Varying a minibinder against a response regulatory domain

The target is a response regulatory domain-containing protein from Bacteroidota, possibly just one domain of it. The binding site spans two helices and the strand and loop between them, mixing charged and hydrophobic side chains.

Target sequence: MKTIKHSVLIVDDDADDRESIRDAFLENKHHHEYIFMKNGDQLLQHLTAKNDTSVFKIILLDLNMPGKDGKDILKEIKTNSIWQPIPVIILTTSSSEKDRDTSYQLGANCFVTKPSSYRELISVTDSIAKLWLTQQPQS

The starting minibinder, 71 residues long: SSSVDLALIRIILEYLYRQEPDLADKIEPLLKMSDDELEKLFEKAMKKQGIPPDSDEPETIKKVIKEIIKQ

Co-folded model of the target and the binder:
């Protein structure tokens, strides 16, 4: 592949959720590269292996994963001078005000509770794409 | 009656809260509303502004929010 301009990292331990998030983006034809990470350690290994992390447009990070706390992963990304510029959008089942406030204090760029329906997930992912994933002009 | 898309409204509220710090103090009360309160508020506001409740463009929802907090 000659160009990786809109790589979207989806970090979630639930394979159905990772696939549903990608599929929801695709419902509105947001044709980007969706890279699945099943935990925070896999994400950090991936970021460490890349010399140029500017190709990663956003990270969608679930907080409720077994093992390492998603907030610890968020903190590690946002305290690393190389990774800090990558927007991190929390997309999680938590609706806790504490989780939202802590996530923003740690540097999250947005906090989103996973909606309960696929139709709503389509709306959420469409908004994320329109807000953070720039589309090329078509004219 | 048509219901508004609360998931969309909440992501746009979170976006404005983080991305427009000058608005954060006015956005925060909306973030803390229950789903019922938020739905009723936005149904009323969108009707008042002549905006269909099924509107799904982020810029449209941002305008509705900015009008709400202007009050």
């Amino acid at each position: 592949m000659k160009t990786i301009k809109h790589s979207v990292l989806i970090v979630d331990d639930d394979a159905d959720d990772r696939e549903s998030i990608r599929d929801a983006f695709l419902e509105n034809k947001h044709h980007h590269e969706y890279i699945f990470m099943k935990n925070g350690d896999q994400l950090l290994q991936h970021l460490t292996a890349k010399n140029d992390t500017s190709v990663f447009k956003i990270i969608l990070l679930d907080l409720n994963m077994p093992g390492k706390d998603g907030k610890d992963i968020l903190k590690e990304i946002k305290t690393n001078s190389i990774w800090q510029p990558i927007p991190v959008i929390i997309l999680t089942t938590s609706s806790s005000e504490k989780d939202r406030d802590t996530s923003y204090q740690l540097g999250a760029n947005c906090f989103v509770t996973k909606p309960s329906s696929y139709r709503e997930l389509i709306s959420v992912t469409d908004s994320i794409a329109k807000l953070w994933l720039t589309q090329q002009p078509q004219s | 009656s048509s219901s508004v898309d609360l998931a969309l409204i909440r992501i746009i509220l979170e976006y404005l809260y983080r991305q427009e710090p000058d608005l954060a103090d006015k956005i925060e009360p909306l973030l803390k509303m229950s789903d019922d309160e938020l739905e009723k508020l936005f149904e009323k506001a969108m009707k008042k502004q002549g905006i269909p409740p099924d509107s799904d463009e982020p810029e449209t929802i941002k305008k509705v929010i900015k009008e709400i907090i202007k009050q």

All structures and binding outcomes here are computer predictions rather than measurements. Each variant is compared with the parent sequence, meaning the best design so far, and its substitutions carry forward only if it ranks higher.

1. Q: Does R18M help or harm binding? A: It harms predicted binding. In the binder's first helix, Arg18 rests against target Tyr104 and Asn109 and hydrogen-bonds to the backbone of target Ala108. Methionine has no side-chain hydrogen bond donor and keeps only the Tyr104 contact, though these losses need not be the cause.

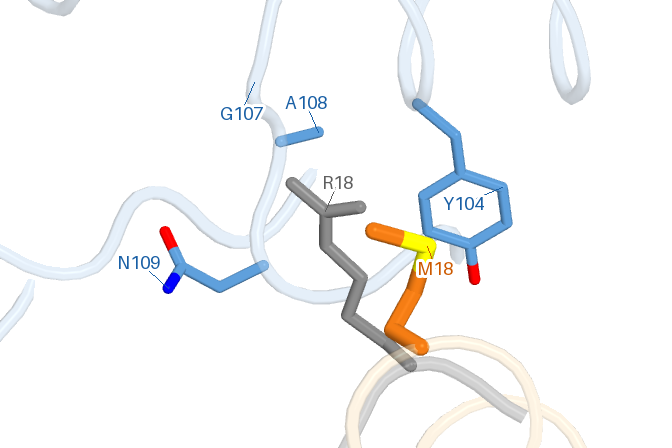
R18M beside target Tyr104, Ala108 and Asn109, with the old side chain gray, the new one orange and target residues blue. These views use one predicted model apiece and draw its polar contacts as dashes; the text follows the consensus of the predictions, so the two can differ.

2. Q: Does Y17W weaken binding? A: No, it is predicted to strengthen it, and this becomes the parent sequence. Both rings lie against target Tyr104, and neighboring binder Arg18 gains a hydrogen bond to that residue's backbone. The larger ring may seat the first helix a little differently.

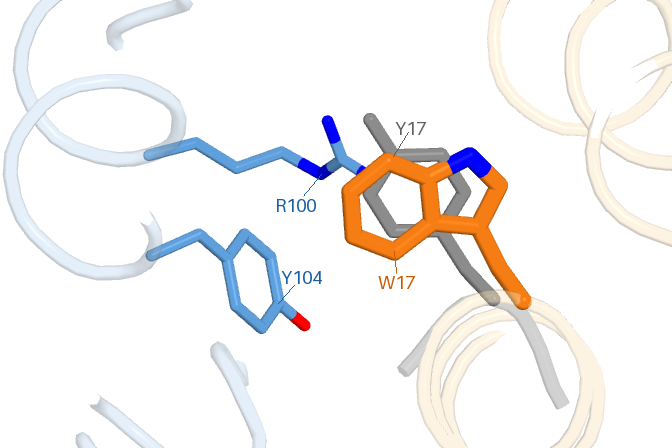
Y17W beside target Arg100 and Tyr104.

3. Q: How does L8W+W17F+R18F rank against the parent sequence? A: Far below it in predicted binding. In the parent, binder Leu8 grazes target Ser123 and Ser127, while binder Trp17 and Arg18 meet target Tyr104. The variant cannot be placed reliably on the target, so there are no new contacts to explain the drop.

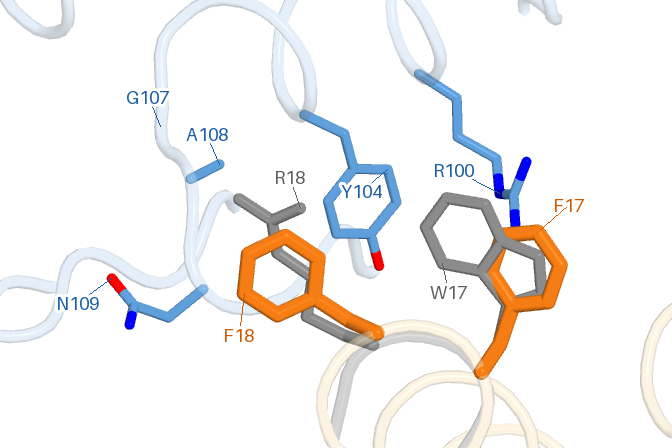
W17F and R18F near target Arg100, Tyr104 and Asn109.

4. Q: Is D5S+Y15H a help or a harm? A: A large harm, by prediction. Serine at binder loop position 5 loses aspartate's hydrogen bond to target Ser123. Binder Tyr15 covers target Leu131 and Trp132, whereas the smaller, more polar histidine only brushes Trp132. Binder Glu57 also loses its salt bridge to target Lys130. Either substitution could be responsible.

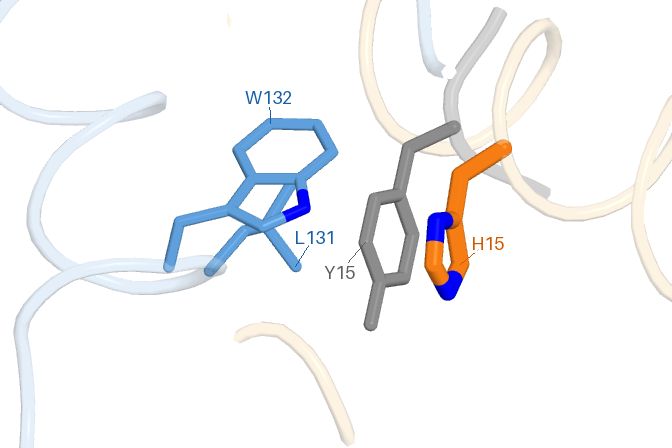
Y15H beside target Leu131 and Trp132.

5. Q: Does I11L+D56M+P58A weaken binding? A: Yes, in the model it does. Binder Ile11 sits against target Val112, Ser127 and Ile128, and leucine shifts to Val124 and Ile128. Binder Met56 sheds a likely repulsion from target Asp126, but binder Ala58 gives up proline's packing against target Lys130 and Leu131. Salt bridges to target Glu97 and Lys130 also disappear, so the losses may outweigh the relief.

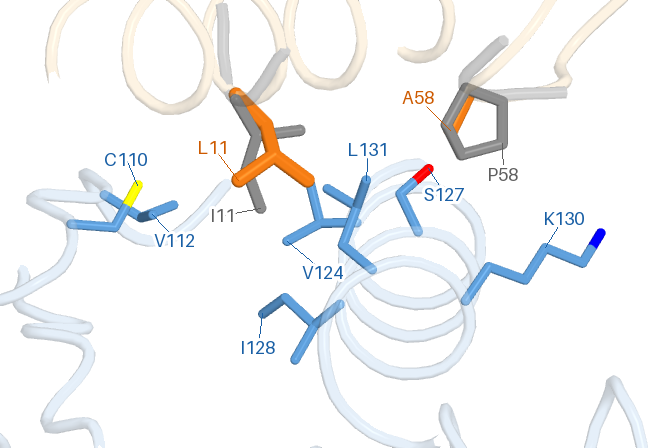
I11L and P58A with target Val112, Val124, Ser127, Ile128 and Lys130.

6. Q: Where does E14Q+Q49M+E57D rank? A: Below the parent sequence in computed binding. Neutral Gln14 on the binder keeps the hydrogen bond to target Tyr104 but loses glutamate's salt bridge to target Arg100. The binder's shorter Asp57 no longer pairs with target Lys130, and position 49 makes no lasting contact either way. Lost charge pairing is a plausible cause.

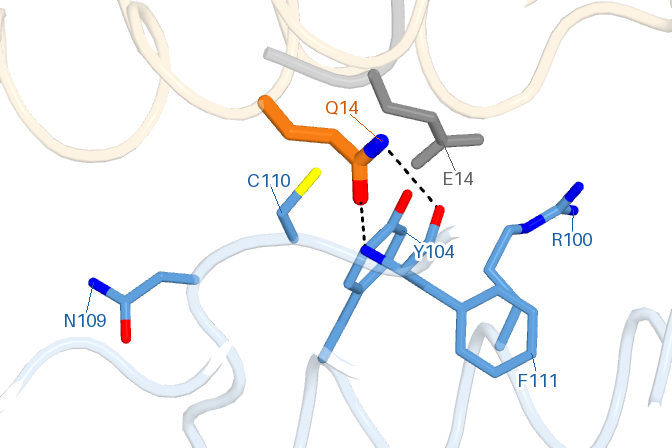
E14Q among target Arg100, Tyr104, Cys110 and Phe111.

7. Q: Does I11V+K32R+E59N help or harm? A: It helps predicted binding, and all three substitutions enter the parent sequence. Binder Val11 keeps target Val112 and Ser127 and trades Ile128 for Val124, while binder Glu14 gains packing against target Tyr104. Binder Arg32 preserves lysine's salt bridge to target Glu97, and position 59 stays off the interface. Valine may fit this largely hydrophobic patch better, but its effect is not isolated.

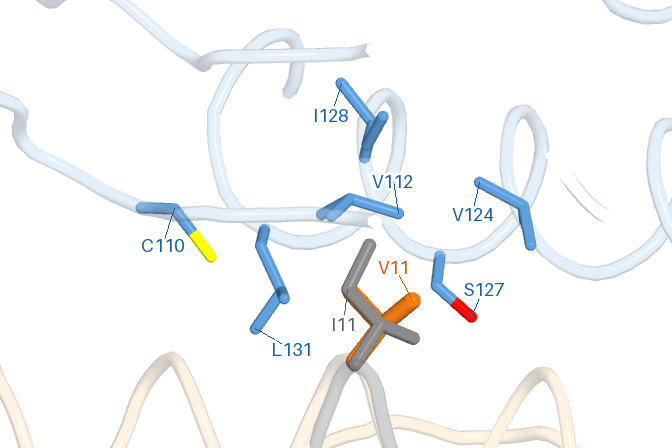
I11V among target Val112, Val124, Ser127 and Ile128.

8. Q: Does E14L weaken binding? A: Yes, the predicted loss is large. Binder Glu14 forms a salt bridge with target Arg100, hydrogen-bonds to target Tyr104 and lies against target Cys110. Leucine can make neither polar interaction, which probably explains why no dependable bound arrangement emerges.

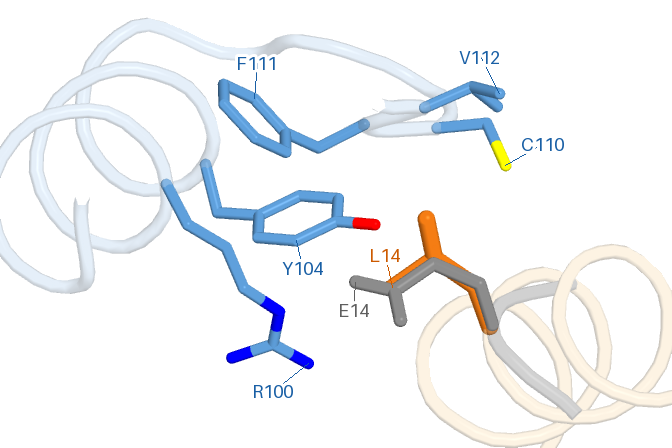
E14L overlaid on the parent's pose, with target Arg100, Tyr104 and Cys110.

9. Q: How should D5L be ranked? A: Far below the parent sequence in modelled binding. Binder Asp5 hydrogen-bonds to target Ser123, while leucine finds no stable partner. Binder Ser3 and Val4 now meet target Glu120 and Arg119 respectively, and binder Pro58 leaves target Leu131. This suggests that the effect spreads beyond the lost hydrogen bond.

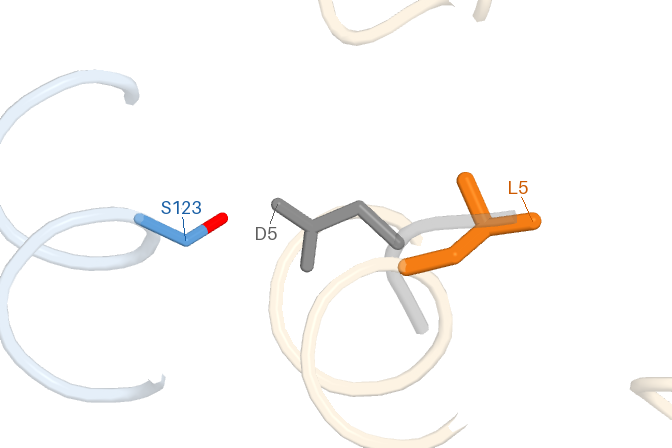
D5L beside target Ser123.

10. Q: Does W17Y+P29V help or harm? A: It is predicted to help, giving a new parent sequence. The binder's restored Tyr17 contacts target Arg100 as well as Tyr104. Binder position 29 makes no lasting contact, but adjacent Glu28 gains a salt bridge to target Arg100, despite nearing target Asp101. Since tryptophan outranks tyrosine in variant 2, the benefit may come from removing a proline from the second helix.

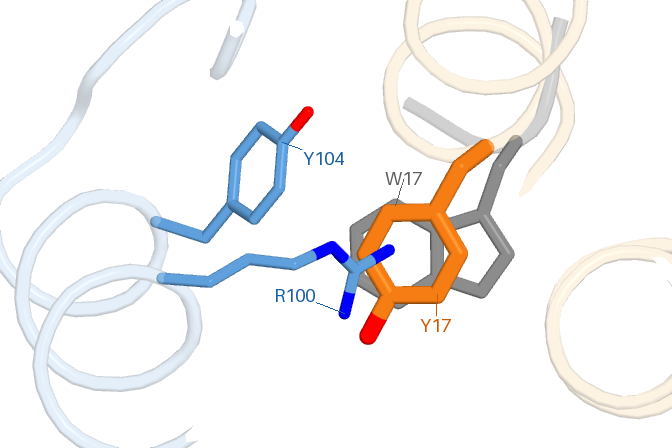
W17Y beside target Arg100 and Tyr104.

11. Q: Does Y15F weaken binding? A: No, predicted binding looks unaffected, and the parent keeps Tyr15. Phenylalanine lies against target Leu131 and Trp132 just as tyrosine does, suggesting that this hydrophobic patch has little use for the hydroxyl.

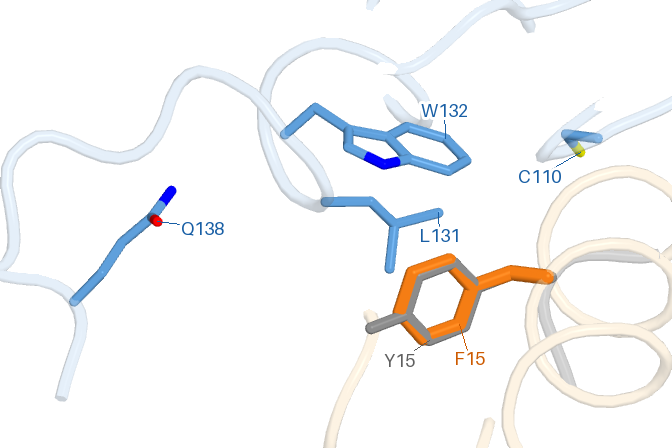
Y15F beside target Leu131 and Trp132.

12. Q: Where does S2N+Y15F+E28R rank? A: About level with the parent sequence in predicted binding. Reversing the charge at binder position 28 swaps its partners: arginine pairs with target Glu97 and Asp101 but sits near the positive Arg100, so attraction again comes with repulsion. Binder Phe15 keeps the ring contacts, and position 2 remains uninvolved.

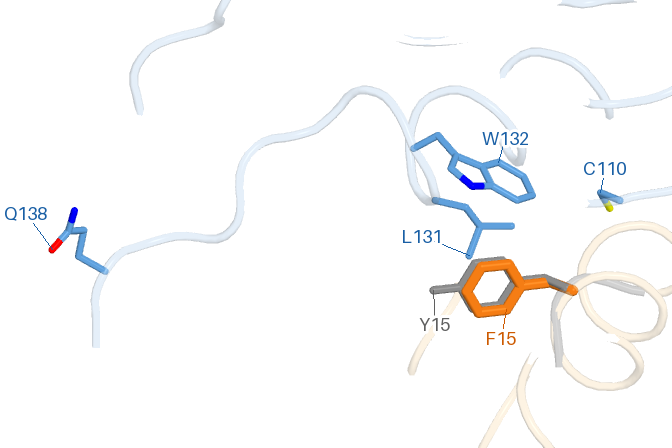
Y15F with target Cys110, Leu131, Trp132 and Gln138.

13. Q: Is E14Q+R18Y+L31Y a help or a harm? A: It greatly harms computed binding. Binder Gln14 again loses the salt bridge to target Arg100, which now has binder Tyr31 against it and the like-charged binder Arg32 nearby. Binder Tyr18 retains arginine's contacts, including the hydrogen bond to target Ala108. A poorer charge balance around Arg100 may contribute.

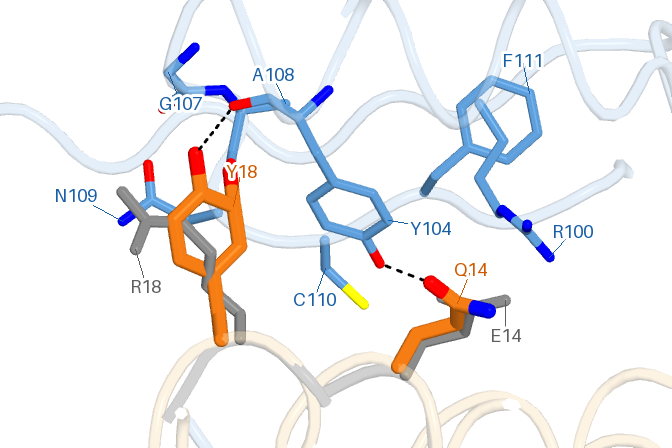
E14Q and R18Y among target Arg100, Tyr104, Ala108 and Cys110.

14. Q: Does L31I weaken binding? A: No, modelled binding is about the same, so the parent stands. Binder Leu31 only skims target Arg100, and isoleucine settles more fully against it. Extra hydrophobic contact with this charged residue appears to add little.

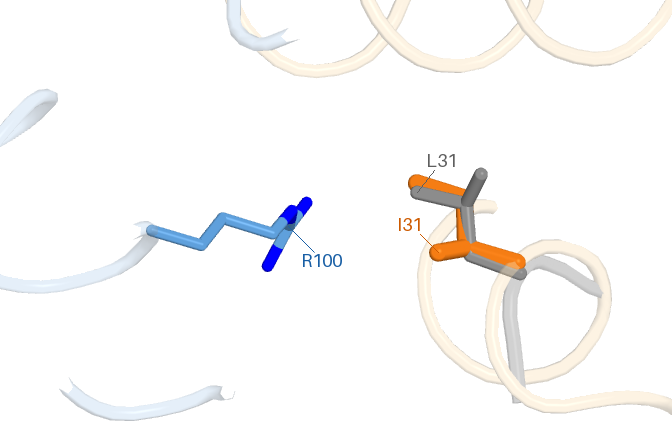
L31I beside target Arg100.

15. Q: How does Y15V+Q19K+K62Q rank? A: Roughly level with the parent sequence, by prediction. Binder Val15 keeps target Trp132 and exchanges Leu131 for Gln138. Binder position 19 gains a hydrogen bond to target Ser139, and position 62 moves its glancing contact from target Leu131 to Gln138. These contacts with the target's tail may offset losses elsewhere, including binder Asp5's bond to target Ser123.

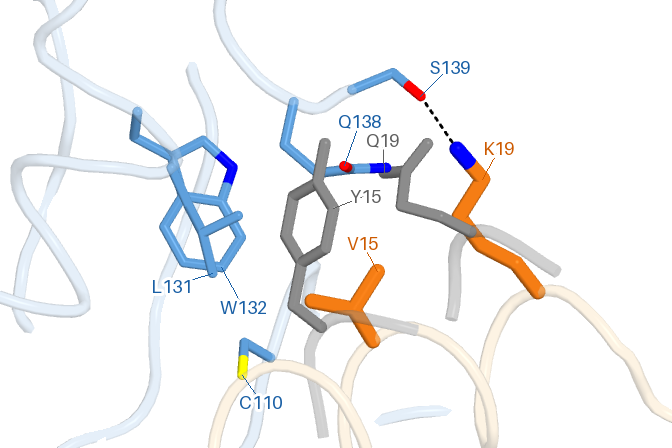
Y15V and Q19K near target Leu131, Trp132, Gln138 and Ser139.

16. Q: Does Y17M+R32F+D56Y help or harm? A: It harms predicted binding severely. Binder Met17 keeps tyrosine's partners, but uncharged Phe32 and Tyr56 forfeit the salt bridges to target Glu97 and Lys130 respectively. Binder Arg18 also lets go of target Ala108 and Asn109. The missing charge pairs are likely contributors, though neither is tested alone.

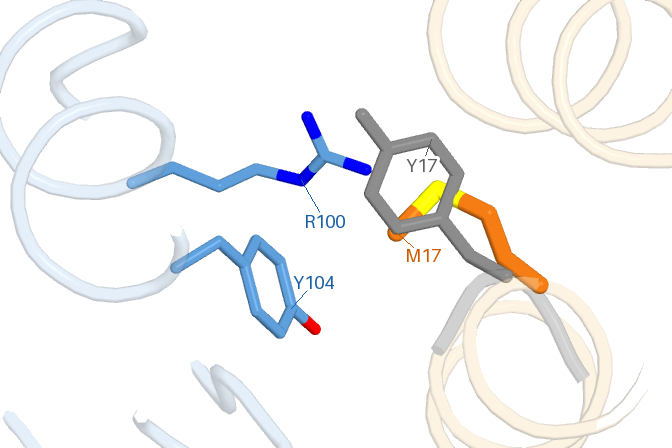
Y17M beside target Arg100 and Tyr104.

17. Q: Does R18G weaken binding? A: No, computed binding hardly changes, and the parent is kept. Glycine loses arginine's contacts with target Ala108 and Asn109 and only grazes target Tyr104. Meanwhile, binder Asp5 trades target Ser123 for a salt bridge with Lys130, close to the like-charged Asp126. Arginine's contacts therefore seem dispensable here, and the contacts do not clearly explain why methionine fares worse in the starting design.

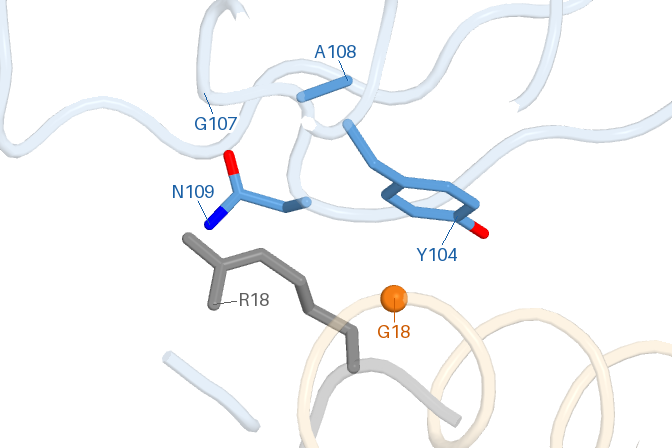
R18G beside target Tyr104, Ala108 and Asn109.

The best design overall is variant 10, which differs from the start by I11V+P29V+K32R+E59N, with position 17 back at tyrosine. Its predicted binding is far better than the start's, and its interface is modelled with confidence.

Final sequence: SSSVDLALIRVILEYLYRQEPDLADKIEVLLRMSDDELEKLFEKAMKKQGIPPDSDEPNTIKKVIKEIIKQ

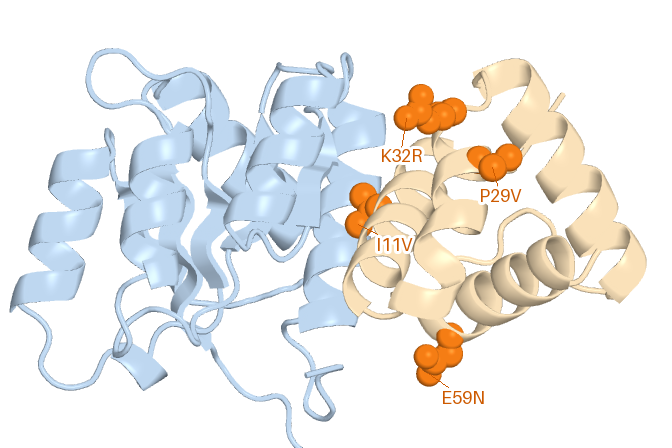
The final complex, with the target pale blue, the binder pale orange and side chains that differ from the start as orange spheres.

The predictions favor a binder whose first helix carries the interface. That means glutamate at position 14 for target Arg100 and Tyr104, a compact hydrophobic residue such as valine at 11 for target Val112 and Val124, and an aromatic ring at 17 for target Tyr104. Tyrosine and phenylalanine serve about equally at 15, against target Leu131 and Trp132. Aspartate is favored at 5, although its hydrogen bond to target Ser123 is not always needed.

Around that helix, the predictions favor complementary charges: a positive side chain at binder position 32 for target Glu97, and acidic ones at 56 and 57 for target Lys130. Replacing proline at 29 may also help, though these preferences all come from combined substitutions. The predictions disfavor leucine at 5 or 14, methionine at 18 despite the tolerance for glycine, and combinations that strip away salt bridges without replacing them.